# A minibinder for a Geothermobacter substrate-binding protein

The starting design was a helical minibinder of 63 residues, lying with its first helix across strands and loops of the target, an ABC-type glycine betaine transport system substrate-binding domain-containing protein from Geothermobacter hydrogeniphilus.

Target sequence: MFTGLLLPVAGDGCFGSKLFIGLDGSVRQETLYALVSIYIKEKTGTETVAVYLDGATPAEAVTKDRADLVFCENIPPAGRVVFKKEEIPFIVSGERPQSDLQFTLVIPALKKLSGLLPADDFSSLVQAVASGAPPLATAREFLDSRGWL

Starting binder: QPLSDDELDYGARIIKQVLPDMSLEEAEERVRAAGRAVFEELVEAFRSRSSSLREIVERIKAQ

This is the structural model for those sequences.
């Protein structure tokens, strides 16, 4: 009798479309990735994937479809800036987050986060991660404590 | 177990981390042809940042 014994498995059931985020692997960008990945997932349901650019430019990453969003310490000549806050890396969008209906909430969520996140708080989180705090746990605790999720 | 559209897109974008000049359309076609077992090998190599990732991608390209 197999009825009711085979529940839907939630294992790899998160194979919805995934948003690729390019970063350089610095503590600053690892910290930002932790914040952004949690916030995007919570507000839009979209899973993100970190990709490390290994010296490729942010502009090249978006134009060659390596990344849908890319973190930049300086505004690149290509791509749309969708997150801009003093002392925090910029986030630049390629085409897919701007035009794909499954991602329509992502850019609004990033703009909201840029308005919420103070530079001093970001700096404190970067210091914690640089000292060995786990990025995702640190980011989740911070976002929960602020009530932004 | 055919690969879903979302699985094909994910695999294709993993391939583009190694071969950025391959089109997404070609990358998806090669993931589809490679099948589920190779797809899961590709994903595991990517998630674990395994040095075997390039070898798997080159095998998929060559098929």

Computation, not experiment, underlay every structure and every reported effect on binding.

Along the binder's first helix, D6, E7 and Y10 gathered around target F15, while Y10 and R13 rested on target F20. Binder D9, R13 and D21 formed salt bridges with target R96, D68 and K64, respectively, and binder K16 and Q17 hydrogen-bonded to the target's K64–R66 loop. From the third helix, binder F39 and F46 added hydrophobic contacts. Each mutant was made from the best design so far, the incumbent.

## D6N, D21E and F39A

Binder D6 touched target F15 and G16 and hydrogen-bonded to S17; binder D21 paired with target K64, and binder F39 met target F15. Under these mutations, predicted binding was far worse. No reliable pose emerged, and the three effects could not be separated.

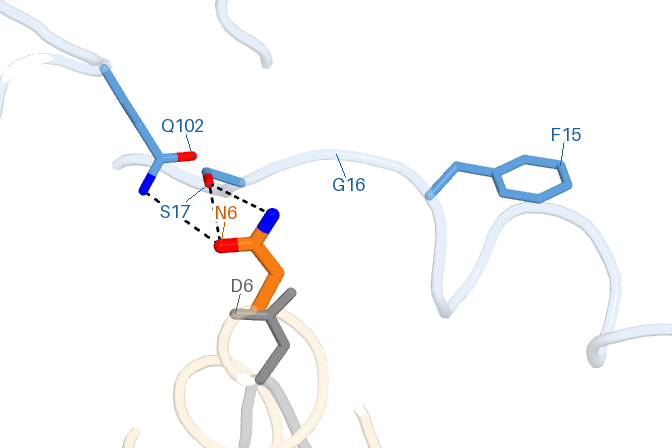
D6N, with the old side chain in gray, the new in orange, and target F15, G16, S17 and Q102 in blue. Dashes in these pictures mark polar contacts in a single prediction; the text goes by what most predictions agree on, which may be fewer bonds.

## E7A and Y10S

Binder E7 lay against target F15, and binder Y10 against target F15, K18 and F20. Relative to the incumbent, the mutant was predicted to be a much poorer binder. It could not be placed confidently; the shorter side chains probably left the target's aromatic rings uncovered.

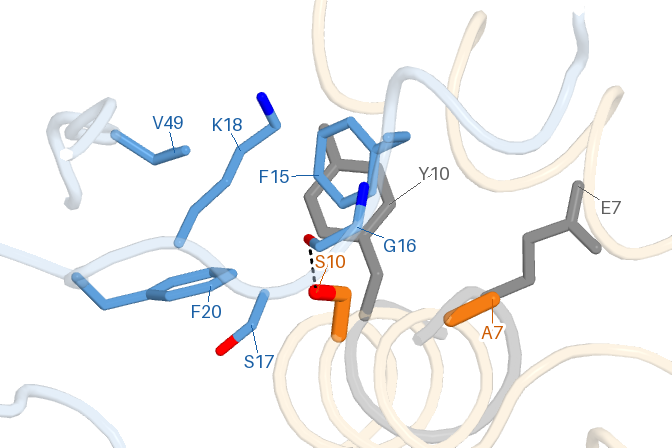
Y10S and E7A beside target F15, K18 and F20.

## D6N and E29R

Binder D6 sat against the target's F15–S17 loop, whereas E29, in the binder's second helix, had no steady contact. In this mutant, predicted recognition of the target improved, and both mutations were carried forward.

Binder N6 hydrogen-bonded to the backbone of target F15 and touched G16 and S17, while binder F39 lost its contact. An amide can donate a hydrogen bond where a carboxylate cannot, which may have suited this loop, although E29R could also have contributed.

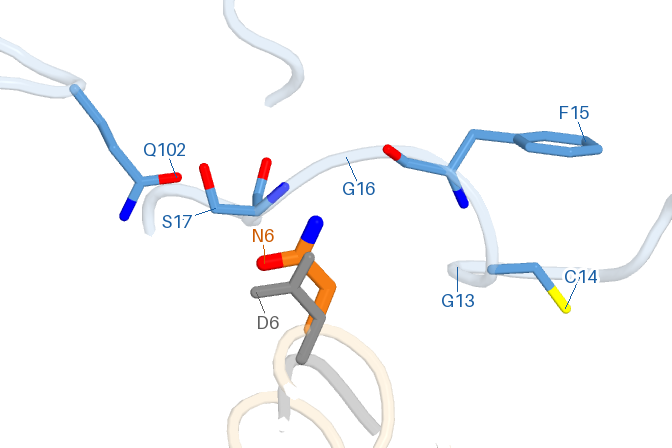
D6N beside target F15, G16 and S17.

## Q17E and R47N

Binder Q17 touched target V51 and R66, hydrogen-bonding to the latter's backbone and side chain; binder R47 had no lasting contact. Under these mutations, modelled binding was far worse, with no dependable pose. Glutamate might seem a good partner for arginine, but it lacks glutamine's hydrogen-bond donor, which the target backbone may have needed. R47N remained a possible cause too.

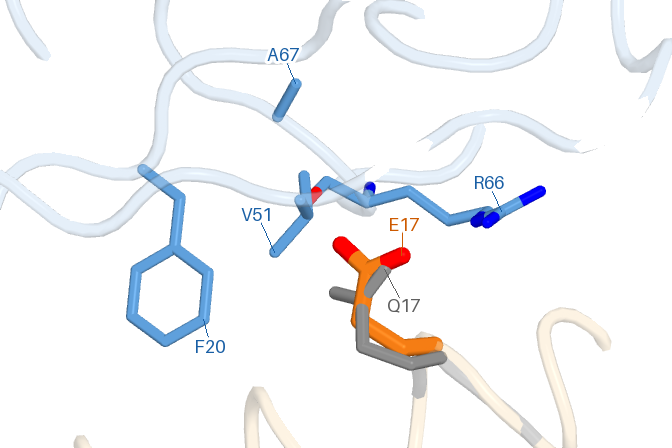
Q17E, overlaid on the earlier pose, with target V51 and R66.

## D9L and F46Y

Binder D9 paired with target R96, and binder F46 lay on target V49 and V51. The mutations made a much poorer predicted binder than the incumbent. Its placement was uncertain, perhaps because a salt bridge was removed, a hydroxyl was brought toward hydrophobic valines, or both.

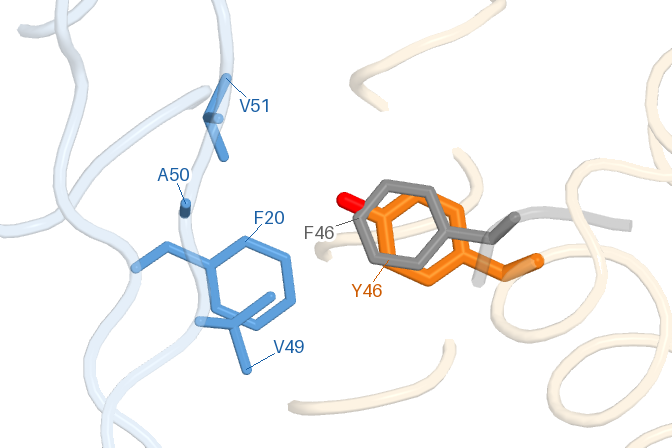
F46Y beside target V49, A50 and V51.

## I15V and L53F

Neither I15, in the binder's first helix, nor L53, in its fourth, touched the target steadily. In this mutant, computed recognition was better than in the incumbent, and both mutations were kept.

The new residues also lacked steady contacts. Elsewhere, binder I14 reached target F20, binder F39 regained target F15, and binder L24 left target D65. Repacking within the binder may have adjusted how its helices met the target.

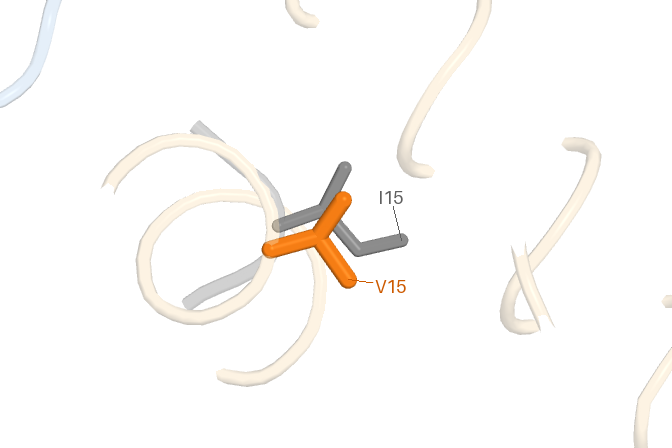
I15V, with no target residue near enough to draw.

## E28M, E55A and E58M

These glutamates, in the binder's second and fourth helices, had no steady target partners. Under the three mutations, predicted binding was better, and the mutant became the incumbent. No contacts changed to explain the gain; reduced negative charge or steadier helices were possibilities.

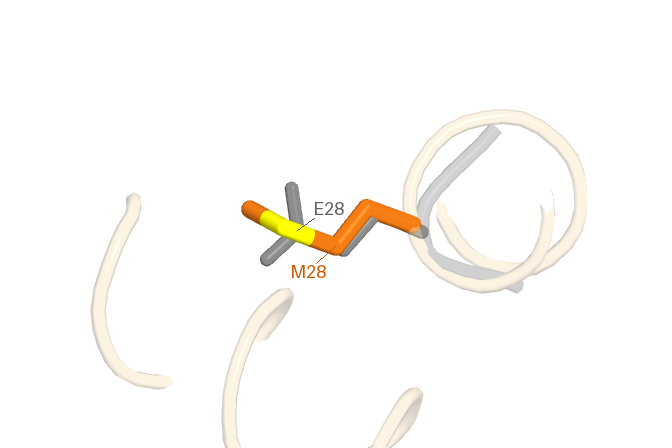
E28M, with no target residue within drawing range.

## N6L and R13L

Binder N6 held the target's F15–S17 loop. Binder R13 touched target F20 and paired with target D68, despite lying against the like-charged target R96. Relative to the incumbent, this mutant was expected to bind far more poorly. No convincing pose was found, plausibly because leucine could supply neither the backbone hydrogen bond nor the salt bridge.

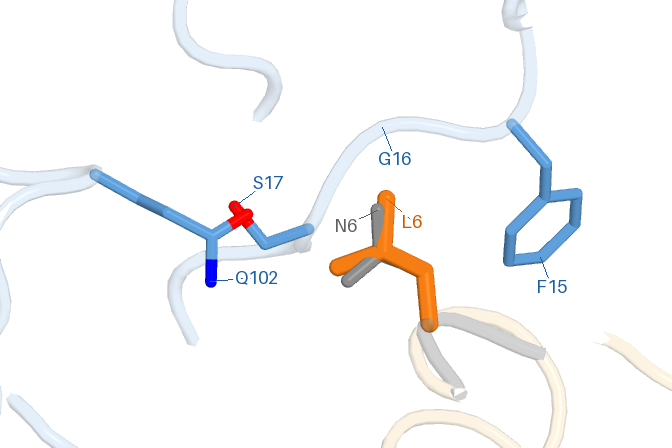
N6L, overlaid on the earlier pose, with target F15, G16 and S17.

## E7S and Y10M

Binder E7 and Y10 both touched target F15, and the tyrosine also reached target K18 and F20. In this mutant, predicted recognition was far poorer than in the incumbent.

Binder M10 retained target K18 and F20, binder S7 only grazed target D12 and G13, and binder N6 exchanged packing against target S17 for a hydrogen bond. Neither new residue touched target F15, suggesting that covering its ring mattered.

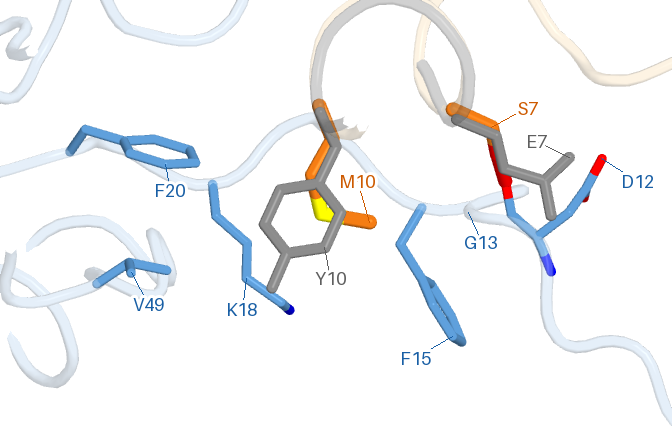
Y10M and E7S with target D12, G13, F15, K18 and F20.

## D9L and F39Y

Binder D9 bridged to target R96, while binder F39 rested on target F15. Under these mutations, computed binding was much worse, and the pose was unresolved. The recurrence of D9L pointed toward the lost salt bridge, though each time it came with a new tyrosine.

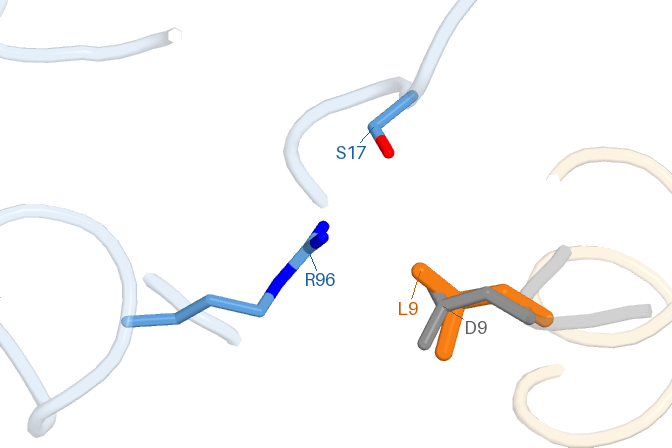
D9L beside target S17 and R96.

## E7N, Y10S and Q17N

Binder E7 and Y10 covered target F15, and binder Q17 hydrogen-bonded to target R66. The mutations produced a far weaker predicted binder than the incumbent, without a trustworthy pose. All three side chains became shorter and may have failed to reach their partners.

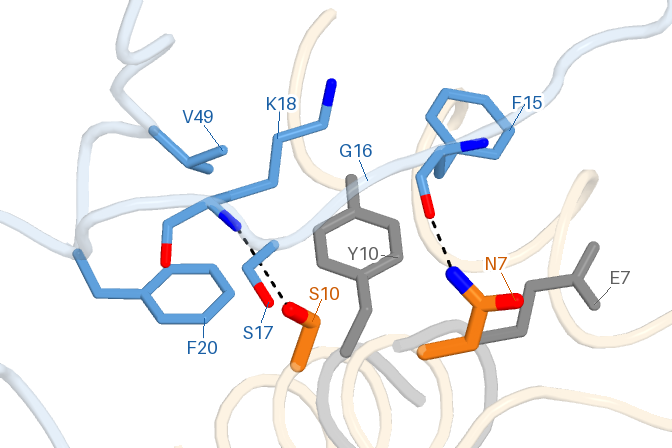
Y10S and E7N beside target F15, K18 and F20.

## R13Y, K16R and F46T

Binder R13 paired with target D68; binder K16 hydrogen-bonded to the backbone of target K64 and touched D65; binder F46 now met only target V49. In this mutant, modelled recognition was far poorer. No clear pose emerged, and the lost charge pair, the bulkier arginine or the missing phenyl ring could each have contributed.

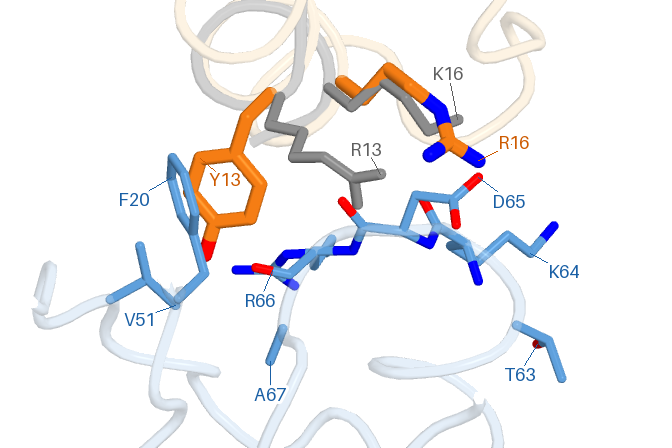
R13Y and K16R, overlaid on the earlier pose, with target F20, K64, D65 and R66.

## I14M and Q17A

Binder I14 touched target F20, and binder Q17 engaged target V51 and R66. Under these mutations, binding was predicted to be far worse, and placement was unreliable. Alanine's inability to replace glutamine's hydrogen bonds offered a likely reason, though methionine may also have fitted poorly.

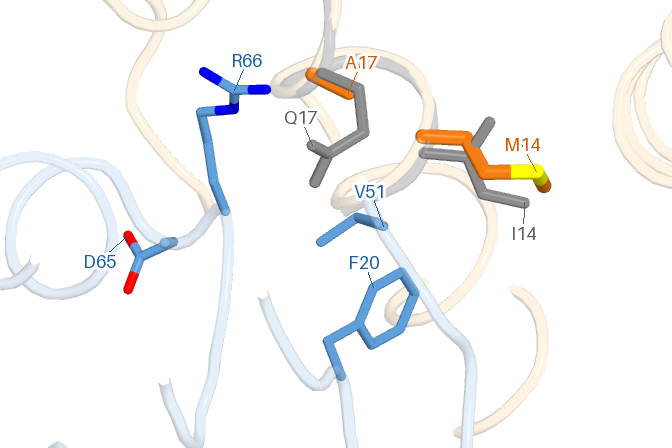
Q17A and I14M, overlaid on the earlier pose, with target F20, V51 and R66.

## Y10W and I14R

Binder Y10 and I14 both leaned on target F20. Relative to the incumbent, the mutant was a much poorer binder in the prediction. It had no well-defined pose; a larger ring and a new charge may have been hard to accommodate on this hydrophobic patch.

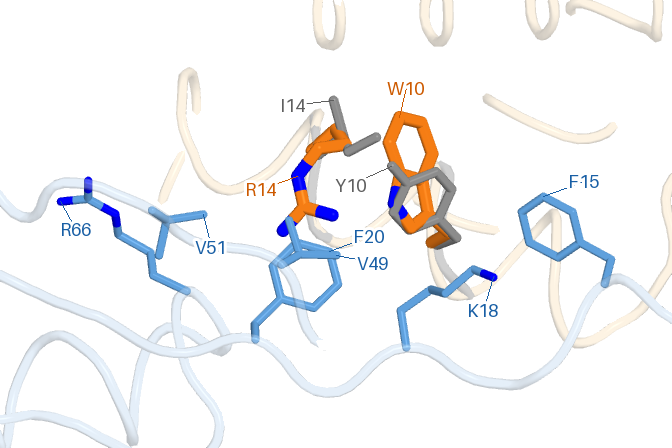
Y10W and I14R, overlaid on the earlier pose, with target F15, K18 and F20.

## Y10R and D21N

Binder Y10 spanned target F15, K18 and F20, while D21, in a binder loop, paired with target K64. In this mutant, expected recognition fell far below the incumbent's, with no assured placement. Arginine may have repelled target K18, and neutral asparagine could not preserve the salt bridge.

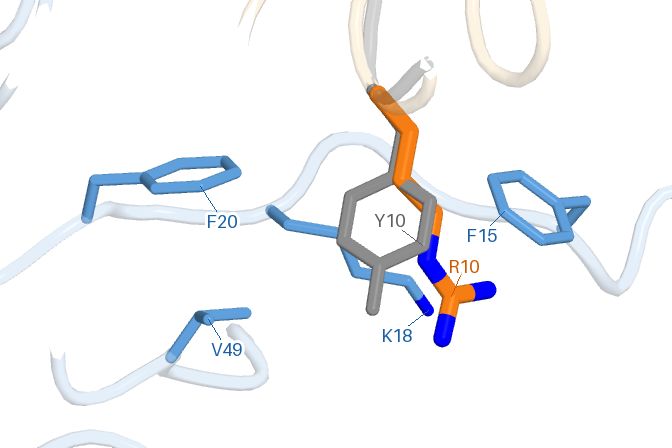
Y10R, overlaid on the earlier pose, with target F15, K18 and F20.

## Y10F and R13Q

Binder Y10 and R13 shared target F20, with the arginine also bridging to target D68. Under these mutations, predicted binding was far worse, and the pose was uncertain. Since phenylalanine kept the ring, the lost salt bridge seemed the likelier cause, but the tyrosine hydroxyl might also have mattered.

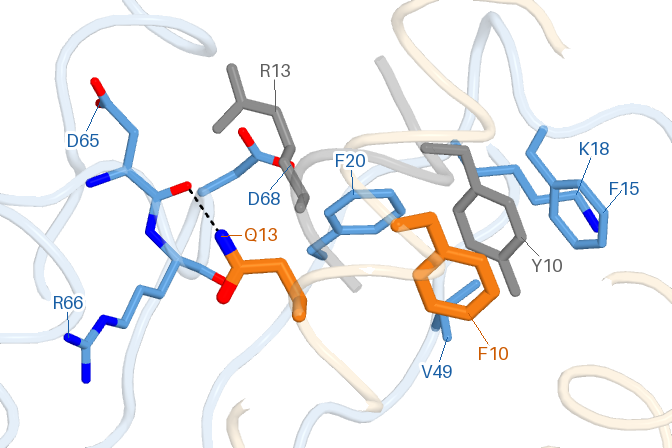
Y10F and R13Q beside target F15, F20 and D68.

## E7D and Y10W

Binder E7 and Y10 lay together against target F15. The mutations gave a far poorer predicted binder than the incumbent. No reliable pose appeared even though charge and aromatic character were conserved, suggesting that length or shape mattered at one or both positions.

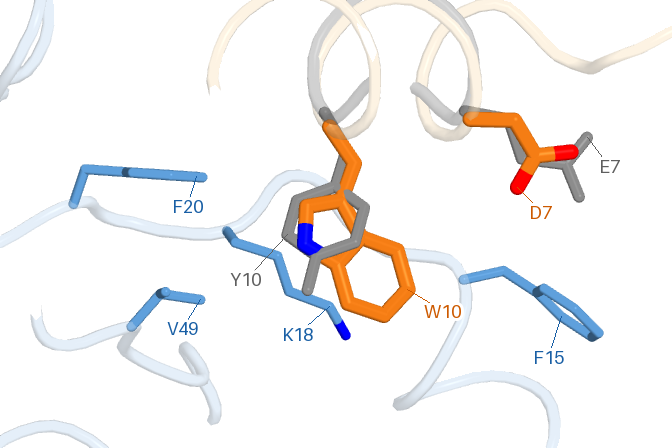
Y10W and E7D beside target F15, K18 and F20.

## The final design and the target's preferences

The best design carried D6N, I15V, E28M, E29R, L53F, E55A and E58M. It had a confidently modelled interface and was predicted to bind far better than the starting design.

Final binder: QPLSDNELDYGARIVKQVLPDMSLEEAMRRVRAAGRAVFEELVEAFRSRSSSFRAIVMRIKAQ

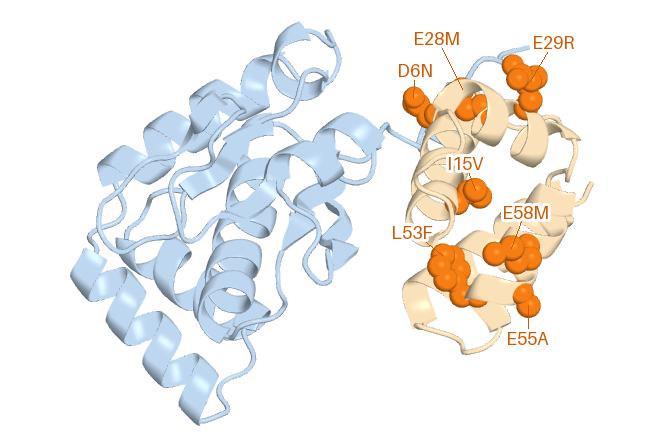
The final complex, with the target in pale blue, the binder in pale orange and the mutated side chains as orange spheres.

The predictions favored a first helix that covered target F15 and F20, using binder E7, Y10 and I14, supported by binder F39 on target F15 and binder F46 on target V49. Around this patch they favored polar groups able to reach the target backbone: binder N6 at target F15, binder K16 at target K64, and binder Q17 at target R66. Complementary charges completed the interface, with binder D9, R13 and D21 facing target R96, D68 and K64.

The predictions argued against shortening these side chains, removing their paired charges or altering the aromatic rings. Every mutant that changed binder Y10, R13 or Q17 fared far worse, although none changed one residue alone. Apart from D6N, all the retained mutations lacked steady target contacts, so the favored approach was to preserve the binding face and adjust the helices that supported it.